# Side-chain substitutions in a minibinder against a Gluconobacter RNA methyltransferase

This site on a Gluconobacter RNA methyltransferase posed a mixed chemical problem. Nonpolar side chains lay among charged arginines and exposed backbone groups, so a binder had to cover greasy surface without leaving polar atoms unpaired.

Target sequence: MSERGYAAIALHNCKNPHNVGGVFRAAGCFNADLIVVDGKRRMRALGGLAADTQKAWRHTPLLTPDDVMSTIPFNAIPIAVDLVEGAVELANFVHPERAYYIFGPEDGTLGNEIVDRCKHRVMIPTSFCLNLAATVNVVLYDRQTKQRHAQRIRGIAA

Starting 90-residue minibinder: GYAVENVVLVFMDVDEEALGEAIERILRRNGYDGVKSIEFKRLINDTLEASIALEEKDAEKVAEILDRNARRLERELGDENKIIIKPKVN

Here is the predicted structure of the unmutated complex.
């Protein structure tokens, strides 16, 4: 058996439990493999999970490290998702097979310390900044669509 | 270095004893017998964290063995959402 692909979602210093709930729902919808939440506000951001009657969060592993950069899975590629210098537009981005997507806080950016340690920088060009959970959904849908297209091309070539 | 290091696996809805046995079997089959211990923690949403304590110099090799056998682990344990996480090695 060879290496498998996956997508992990890392939320840096997020604060709003509604956003985290939306991220867990997105992970369920798109079969993401891991959610990571760091920062001093992580207990606040996770405060709504116990009340989720649909139990969506029970299907996706959750890690709560001090630093999202300490939990990059084996051979996963860290990707900063933020409006930062050098970011490519999501539509032009080729997702790695093992992706660790790092999203900044609702009220700020990832900061250079994280961005400079990422292999790739990706942004979504919009008139107004997307909500954190919406950004996660857009990235995961873009990944899924491109993977489905690539699978169709490989199947035709076989 | 001389420090003990942990290779960490993350699973949902698996039996700890079955997971420990599968990890040990896979490592033995691949010629590795240096596991010092395997500790289990249940985290906030019933995420199961399995931490394999071993010599720091072995951490990457063990992570590689477990990673290339990840689908076998998943089939044996019935969990499709398994992720192998390697802590930073220092």
């Amino acid at each position: 058996m060879s290496e498998r692909g996956y997508a992990a979602i890392a939320l840096h210093n997020c604060k709003n439990p509604h956003n985290v709930g939306g991220v867990f729902r997105a992970a369920g919808c798109f079969n993401a493999d891991l959610i990571v939440v760091d920062g001093k506000r992580r207990m606040r951001a996770l405060g709504g999970l116990a009340a989720d009657t649909q139990k969506a969060w029970r299907h996706t592993p959750l890690l709560t490290p001090d630093d999202v950069m300490s939990t990059i899975p084996f051979n996963a590629i860290p990707i900063a998702v933020d409006l930062v210098e050098g970011a490519v537009e999501l539509a032009n981005f080729v997702h790695p097979e093992r992706a660790y997507y790092i999203f900044g806080p609702e009220d700020g950016t990832l900061g250079n310390e994280i961005v400079d340690r990422c292999k790739h920088r990706v942004m979504i060009p919009t008139s107004f900044c997307l909500n954190l959970a919406a950004t996660v959904n857009v990235v995961l849908y873009d990944r899924q669509t491109k993977q489905r297209h690539a699978q169709r091309i490989r199947g035709i070539a076989a | 270095g001389y420090a003990v290091e942990n290779v960490v696996l993350v699973f949902m809805d698996v039996d700890e004893e079955a997971l420990g046995e599968a990890i040990e079997r896979i490592l033995r089959r691949n010629g590795y017998d240096g596991v010092k211990s395997i500790e289990f923690k249940r985290l906030i949403n019933d995420t199961l964290e399995a931490s394999i304590a071993l010599e720091e110099k072995d951490a990457e090799k063990v992570a590689e063995i477990l990673d290339r056998n990840a689908r076998r682990l998943e089939r044996e344990l019935g969990d499709e959402n398994k992720i192998i996480i390697k802590p930073k090695v220092n």

All structures and outcomes described here were computed, and none was measured. Each mutant carried substitutions in the binder and was compared with the baseline, the best design up to that point.

## The binder's loops and third strand

The first mutant changed N to Y at position 81, a loop site with no steady target contact. According to the structural model, binding was essentially unaffected. The tyrosine also found no partner, which probably explained the indifference.

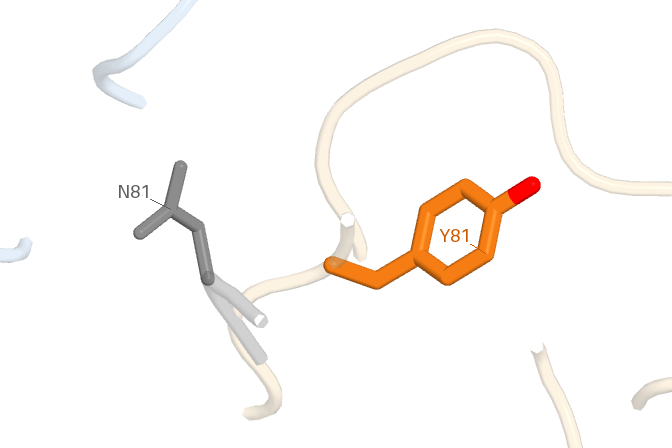
N to Y at position 81, with the old binder overlaid on the new pose (old side chain gray, new orange); target residues, blue in close-ups, were too distant to draw. Throughout, dashed lines are the polar contacts of just the one model drawn; the discussion ignores those that don't recur across predictions.

E to F at position 49 replaced a third-strand glutamate that grazed target L63. Predicted binding fell relative to the baseline. The ring barely reached L63 either, while binder V10 lost L63 and binder M12 lost target R58 and P61, suggesting that its bulk disturbed nearby packing.

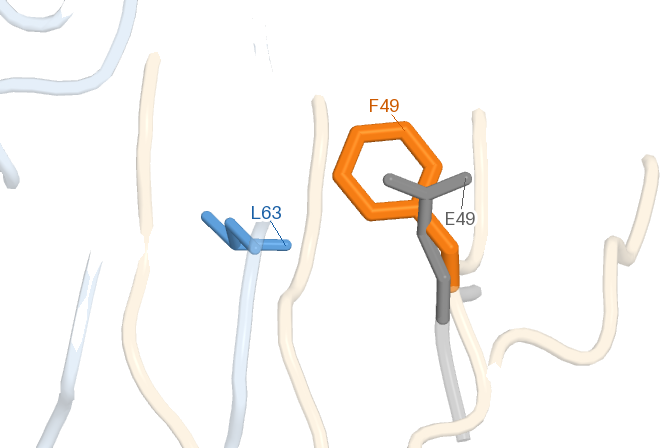
E to F at position 49, with target L63.

## The second helix and the contact loops

E to Y at position 74 replaced a second-helix residue that formed a salt bridge with target R4. Against the baseline, the mutant was computed to be worse. Tyrosine hydrogen-bonded to R4 and lay against it, but these neutral contacts apparently could not replace the charge pair.

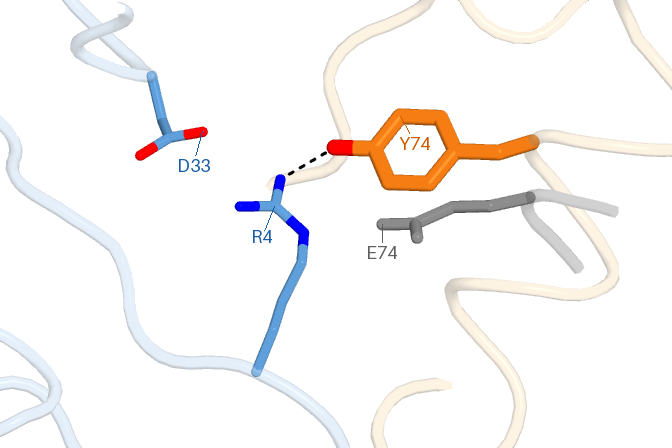
E to Y at position 74, with target R4 and D33.

I to A at position 44 was combined with N to L at position 45. In this loop, the isoleucine had rested on target L62, and the asparagine had touched target W57 and hydrogen-bonded to the backbone of W57 and T60. With both substitutions, binding was expected to be far poorer. The binder shifted, leaving alanine and leucine only brushing target Q54 and K55, respectively. Lost packing, lost hydrogen bonds or both could have been responsible.

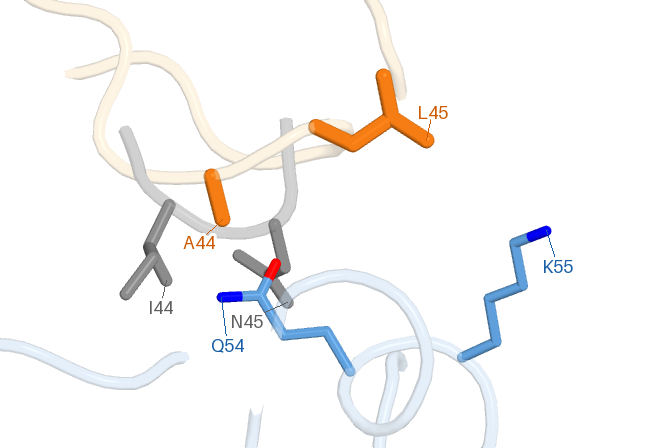
I to A at position 44 and N to L at position 45, with target Q54 and K55 and the old binder overlaid on the new pose.

R to N at position 71 accompanied K to E at position 82. The helical arginine had skimmed target E3 and R4, and the loop lysine R4 alone. The model indicated decreased binding. Both replacements still skimmed R4, and the contacts did not explain the decline.

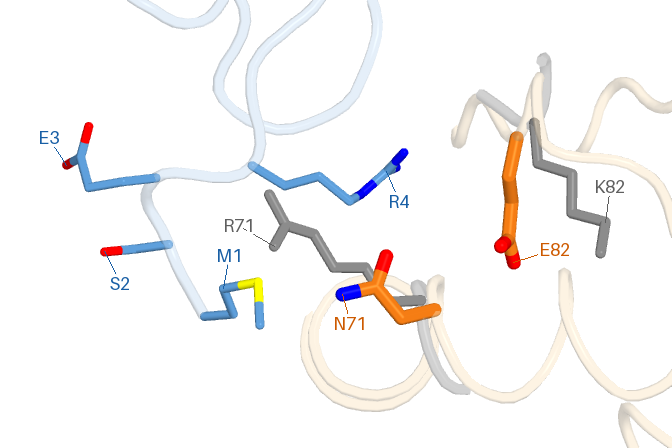
R to N at position 71 and K to E at position 82, with target M1, S2, E3 and R4.

D to Y at position 67 was paired with K to R at position 86. The helical aspartate had contacted target F74 and formed a salt bridge with R98, while the fourth-strand lysine grazed target I72 and F74. Predicted binding went down. Tyrosine lay against target R4, Y6 and R98, and arginine barely reached F74. Binder E64 gained a bridge to target R98, but binder E74 lost its own to R4, so disrupted charge pairing was a plausible cause.

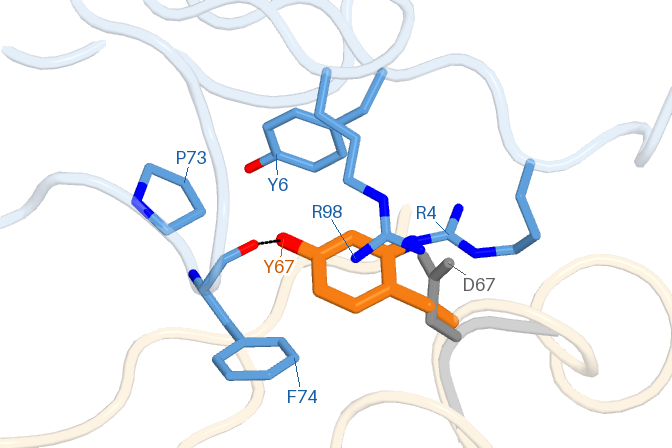
D to Y at position 67, with target R4, Y6, F74 and R98 and the old binder overlaid on the new pose.

E to P at position 74 again replaced the glutamate paired with target R4. The prediction ranked this mutant below the baseline. Proline made no steady contact and may have strained the helix, although the missing negative charge could account for both substitutions at this position.

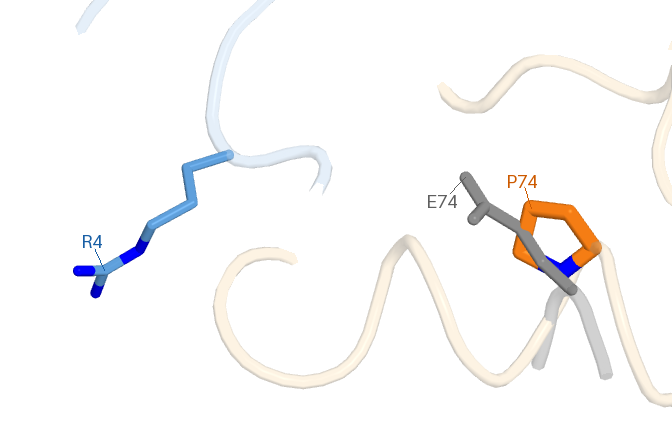
E to P at position 74, with target R4.

E to L at position 60 came with D to R at position 67. The glutamate had grazed target F74, and the aspartate had engaged F74 and R98. With this pair, far poorer binding was expected. The binder could not be placed reliably, so repulsion between the new arginine and target R98 remained a conjecture.

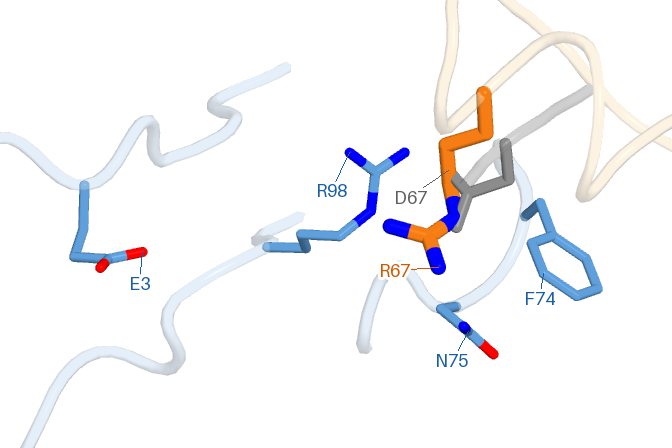
D to R at position 67, with target E3, F74, N75 and R98.

M to E at position 12 and I to A at position 83 altered two loops. The methionine had covered target R58, T60 and P61, while the isoleucine brushed target R4. According to the model, binding decreased sharply. Neither new residue held a contact, and binder V8 replaced binder V10 against target L63. Loss of nonpolar bulk probably contributed.

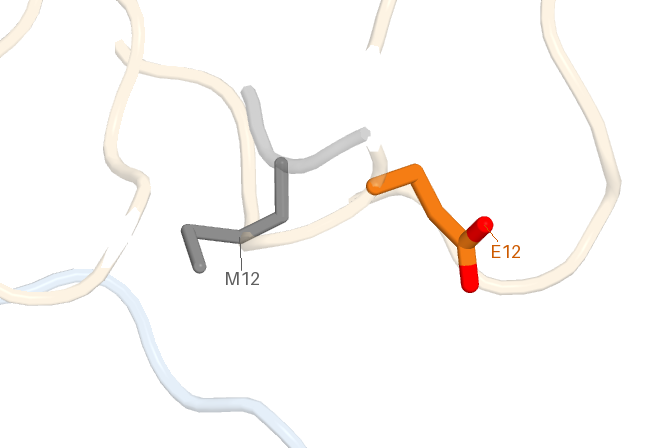
M to E at position 12, with the old binder overlaid on the new pose and no target residue near enough to draw.

## The fourth strand and the surrounding interface

K to I at position 86 replaced the lysine at the fringe of target I72 and F74. Predicted binding rose, and this mutant became the baseline. Isoleucine settled against target T71 and P73, where a branched, nonpolar side chain plausibly suited both the surface and its own strand.

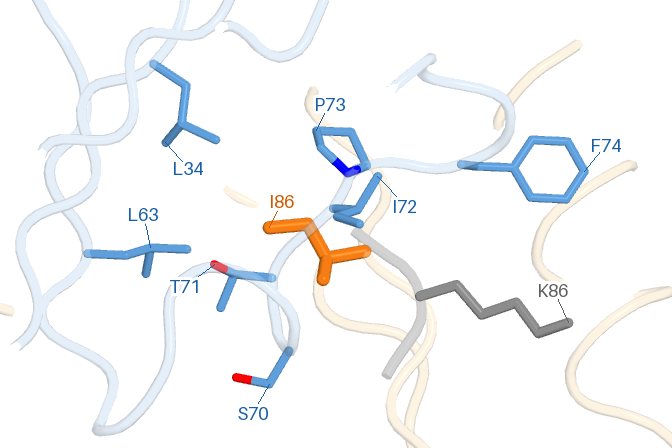
K to I at position 86, with target residues including T71, I72, P73 and F74.

F to E at position 11 was combined with I to L at position 44. The first-strand phenylalanine had no steady partner, and the isoleucine touched target L62. The mutant was computed to be roughly equivalent to the baseline and was not retained. Glutamate grazed target R58 and H59, while leucine kept the L62 contact, consistent with a conservative exchange.

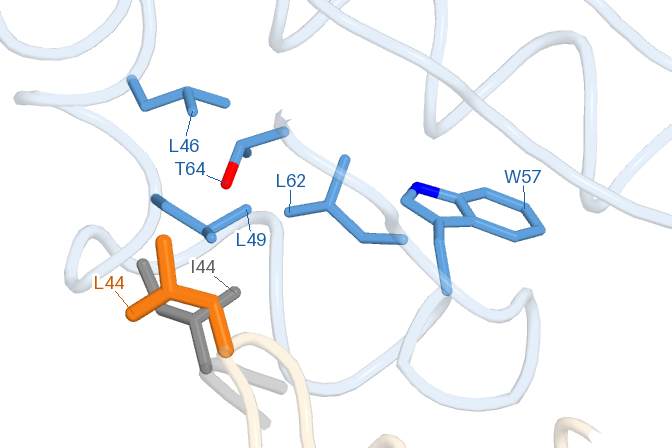
I to L at position 44, with target L46, L49, W57, L62 and T64.

I to K at position 83 accompanied I to E at position 86. In this baseline, the former isoleucine made a backbone hydrogen bond to target R4, and the latter rested on T71 and P73. Binding was expected to be far poorer after these changes. Lysine held no contact, and glutamate only brushed target Y6 and P73. Charges seemed ill suited here, although their effects were not separated.

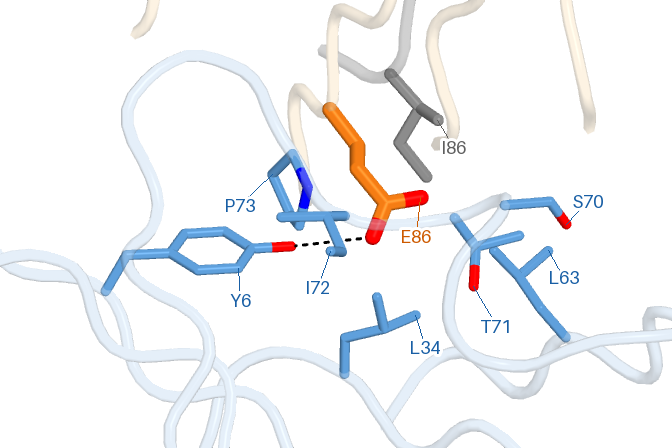
I to E at position 86, with target residues including Y6, T71 and P73.

## The helix facing target F74

D to P at position 67 replaced an aspartate that now bridged both target R4 and R98 while touching F74. The model showed a large decrease in binding. Proline kept only F74, and binder E64 lost its contact with that ring. Both lost charge and helix distortion may have mattered.

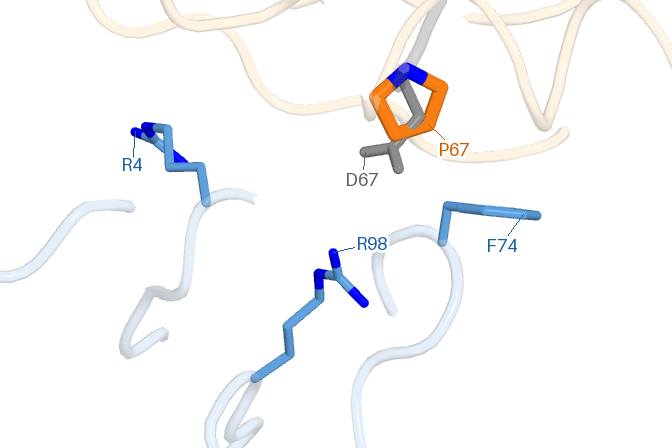
D to P at position 67, with target R4, F74 and R98.

A to E at position 63 and E to P at position 64 changed two helical residues lying against target F74. Predicted binding stayed about level, and the baseline stood. Both replacements still touched F74, suggesting that this contact tolerated varied chemistry.

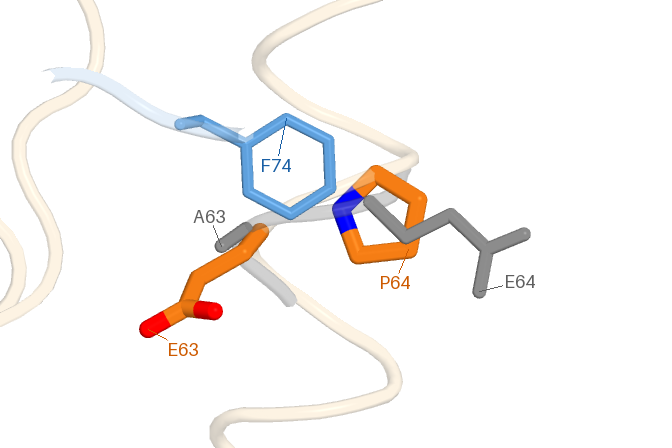
A to E at position 63 and E to P at position 64, with target F74.

## The nonpolar patches and their polar borders

I to L at position 44 was paired with L to F at position 66. The isoleucine had contacted target L62, whereas the helical leucine had no steady target partner. The prediction ranked this mutant higher, making it the baseline. Binder L44 now met target L46, and binder L43 gained target L63, while the phenylalanine made no steady target contact. Leucine at position 44 had brought no gain in its earlier pairing, so an indirect contribution from phenylalanine was possible, but neither substitution was tested alone.

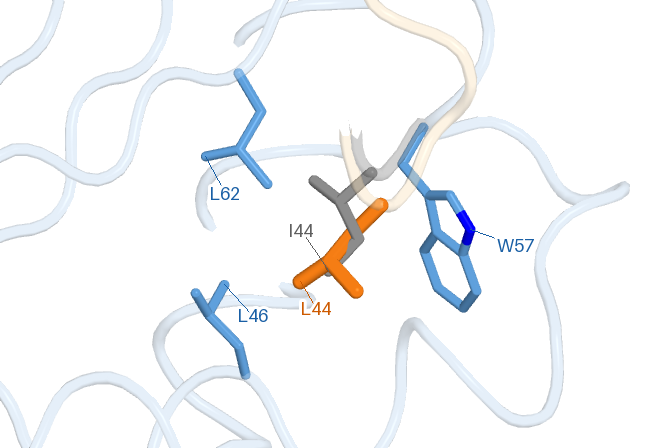
I to L at position 44, with target L46, W57 and L62.

M to E at position 12, this time alone, replaced the methionine covering target R58, T60 and P61. Poorer binding was expected with this substitution. Glutamate touched and hydrogen-bonded to target H59, but binder V10 and L43 lost target L63, and binder L44 lost target L46. The polar contact apparently did not repay the lost packing.

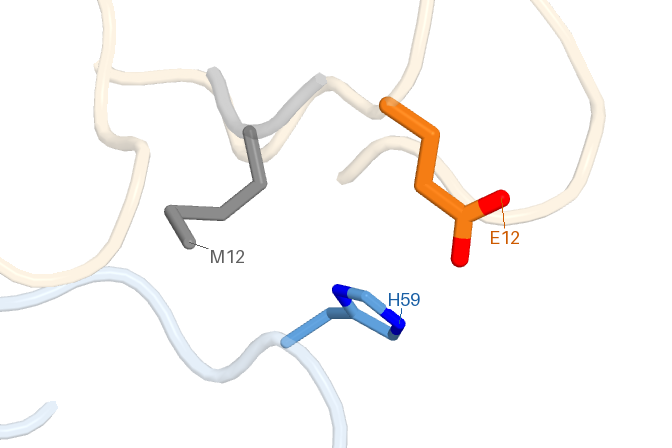
M to E at position 12, with target H59 and the old binder overlaid on the new pose.

D to K at position 67 came with I to L at position 84. The aspartate had engaged target R4, R98 and F74, and the fourth-strand isoleucine had rested on target L34 and P73. According to the model, binding decreased greatly. No reliable arrangement of the complex emerged. Lysine may have repelled the target arginines, though a role for leucine could not be excluded.

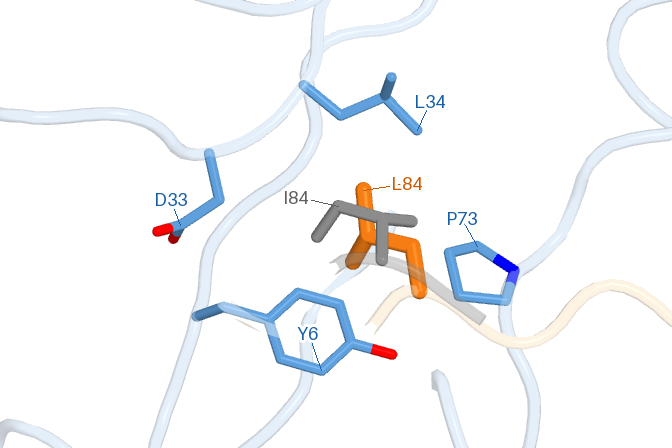
I to L at position 84, with target Y6, D33, L34 and P73.

V to M at position 35 accompanied I to S at position 84. The loop valine had no steady partner, while the isoleucine contacted target L34 and P73. Predicted binding was about unchanged, and the baseline was kept. Methionine found no partner, whereas serine touched and hydrogen-bonded to target Y6. Binder D67 lost its salt bridges, a loss perhaps offset by the serine and by new packing of binder K82 and I86 against target D33 and P73, respectively.

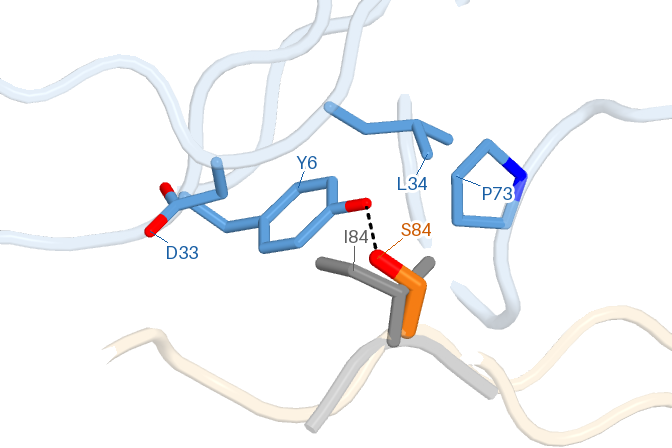
I to S at position 84, with target Y6, D33, L34 and P73.

## The complete interface

The best design carried I to L at position 44, L to F at position 66 and K to I at position 86. It was predicted to bind far better than the start, with a confidently modelled interface.

Final sequence: GYAVENVVLVFMDVDEEALGEAIERILRRNGYDGVKSIEFKRLLNDTLEASIALEEKDAEKVAEIFDRNARRLERELGDENKIIIIPKVN

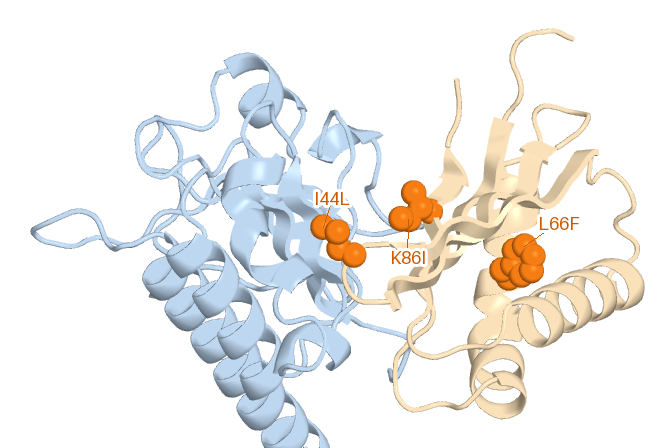
The final complex, with the target pale blue, the binder pale orange and side chains differing from the start as orange spheres.

The predictions favored nonpolar binder side chains over two target patches. Binder V10, M12, L43 and L44 covered the region of target P61, L63 and L46, while binder I84 to P87 covered target L34, T71, P73 and F74. Single substitutions supported methionine at position 12 and isoleucine at position 86, whereas binder L44 and F66 were favored only as a pair. Binder N45 and T47 supplied hydrogen bonds to the target backbone.

Opposite target R4 and R98, the predictions favored acidic residues at binder positions 67 and 74, although one mutant lost the D67 bridges without net cost. Positions 63, 64 and 81 tolerated the substitutions tried. The models argued against tyrosine at position 74, proline at 67 or 74, phenylalanine at 49 and glutamate at 12. On the less direct evidence of paired substitutions, they also disfavored a positive charge at 67, charges at 83 and 86, and alanine at 44 together with leucine at 45.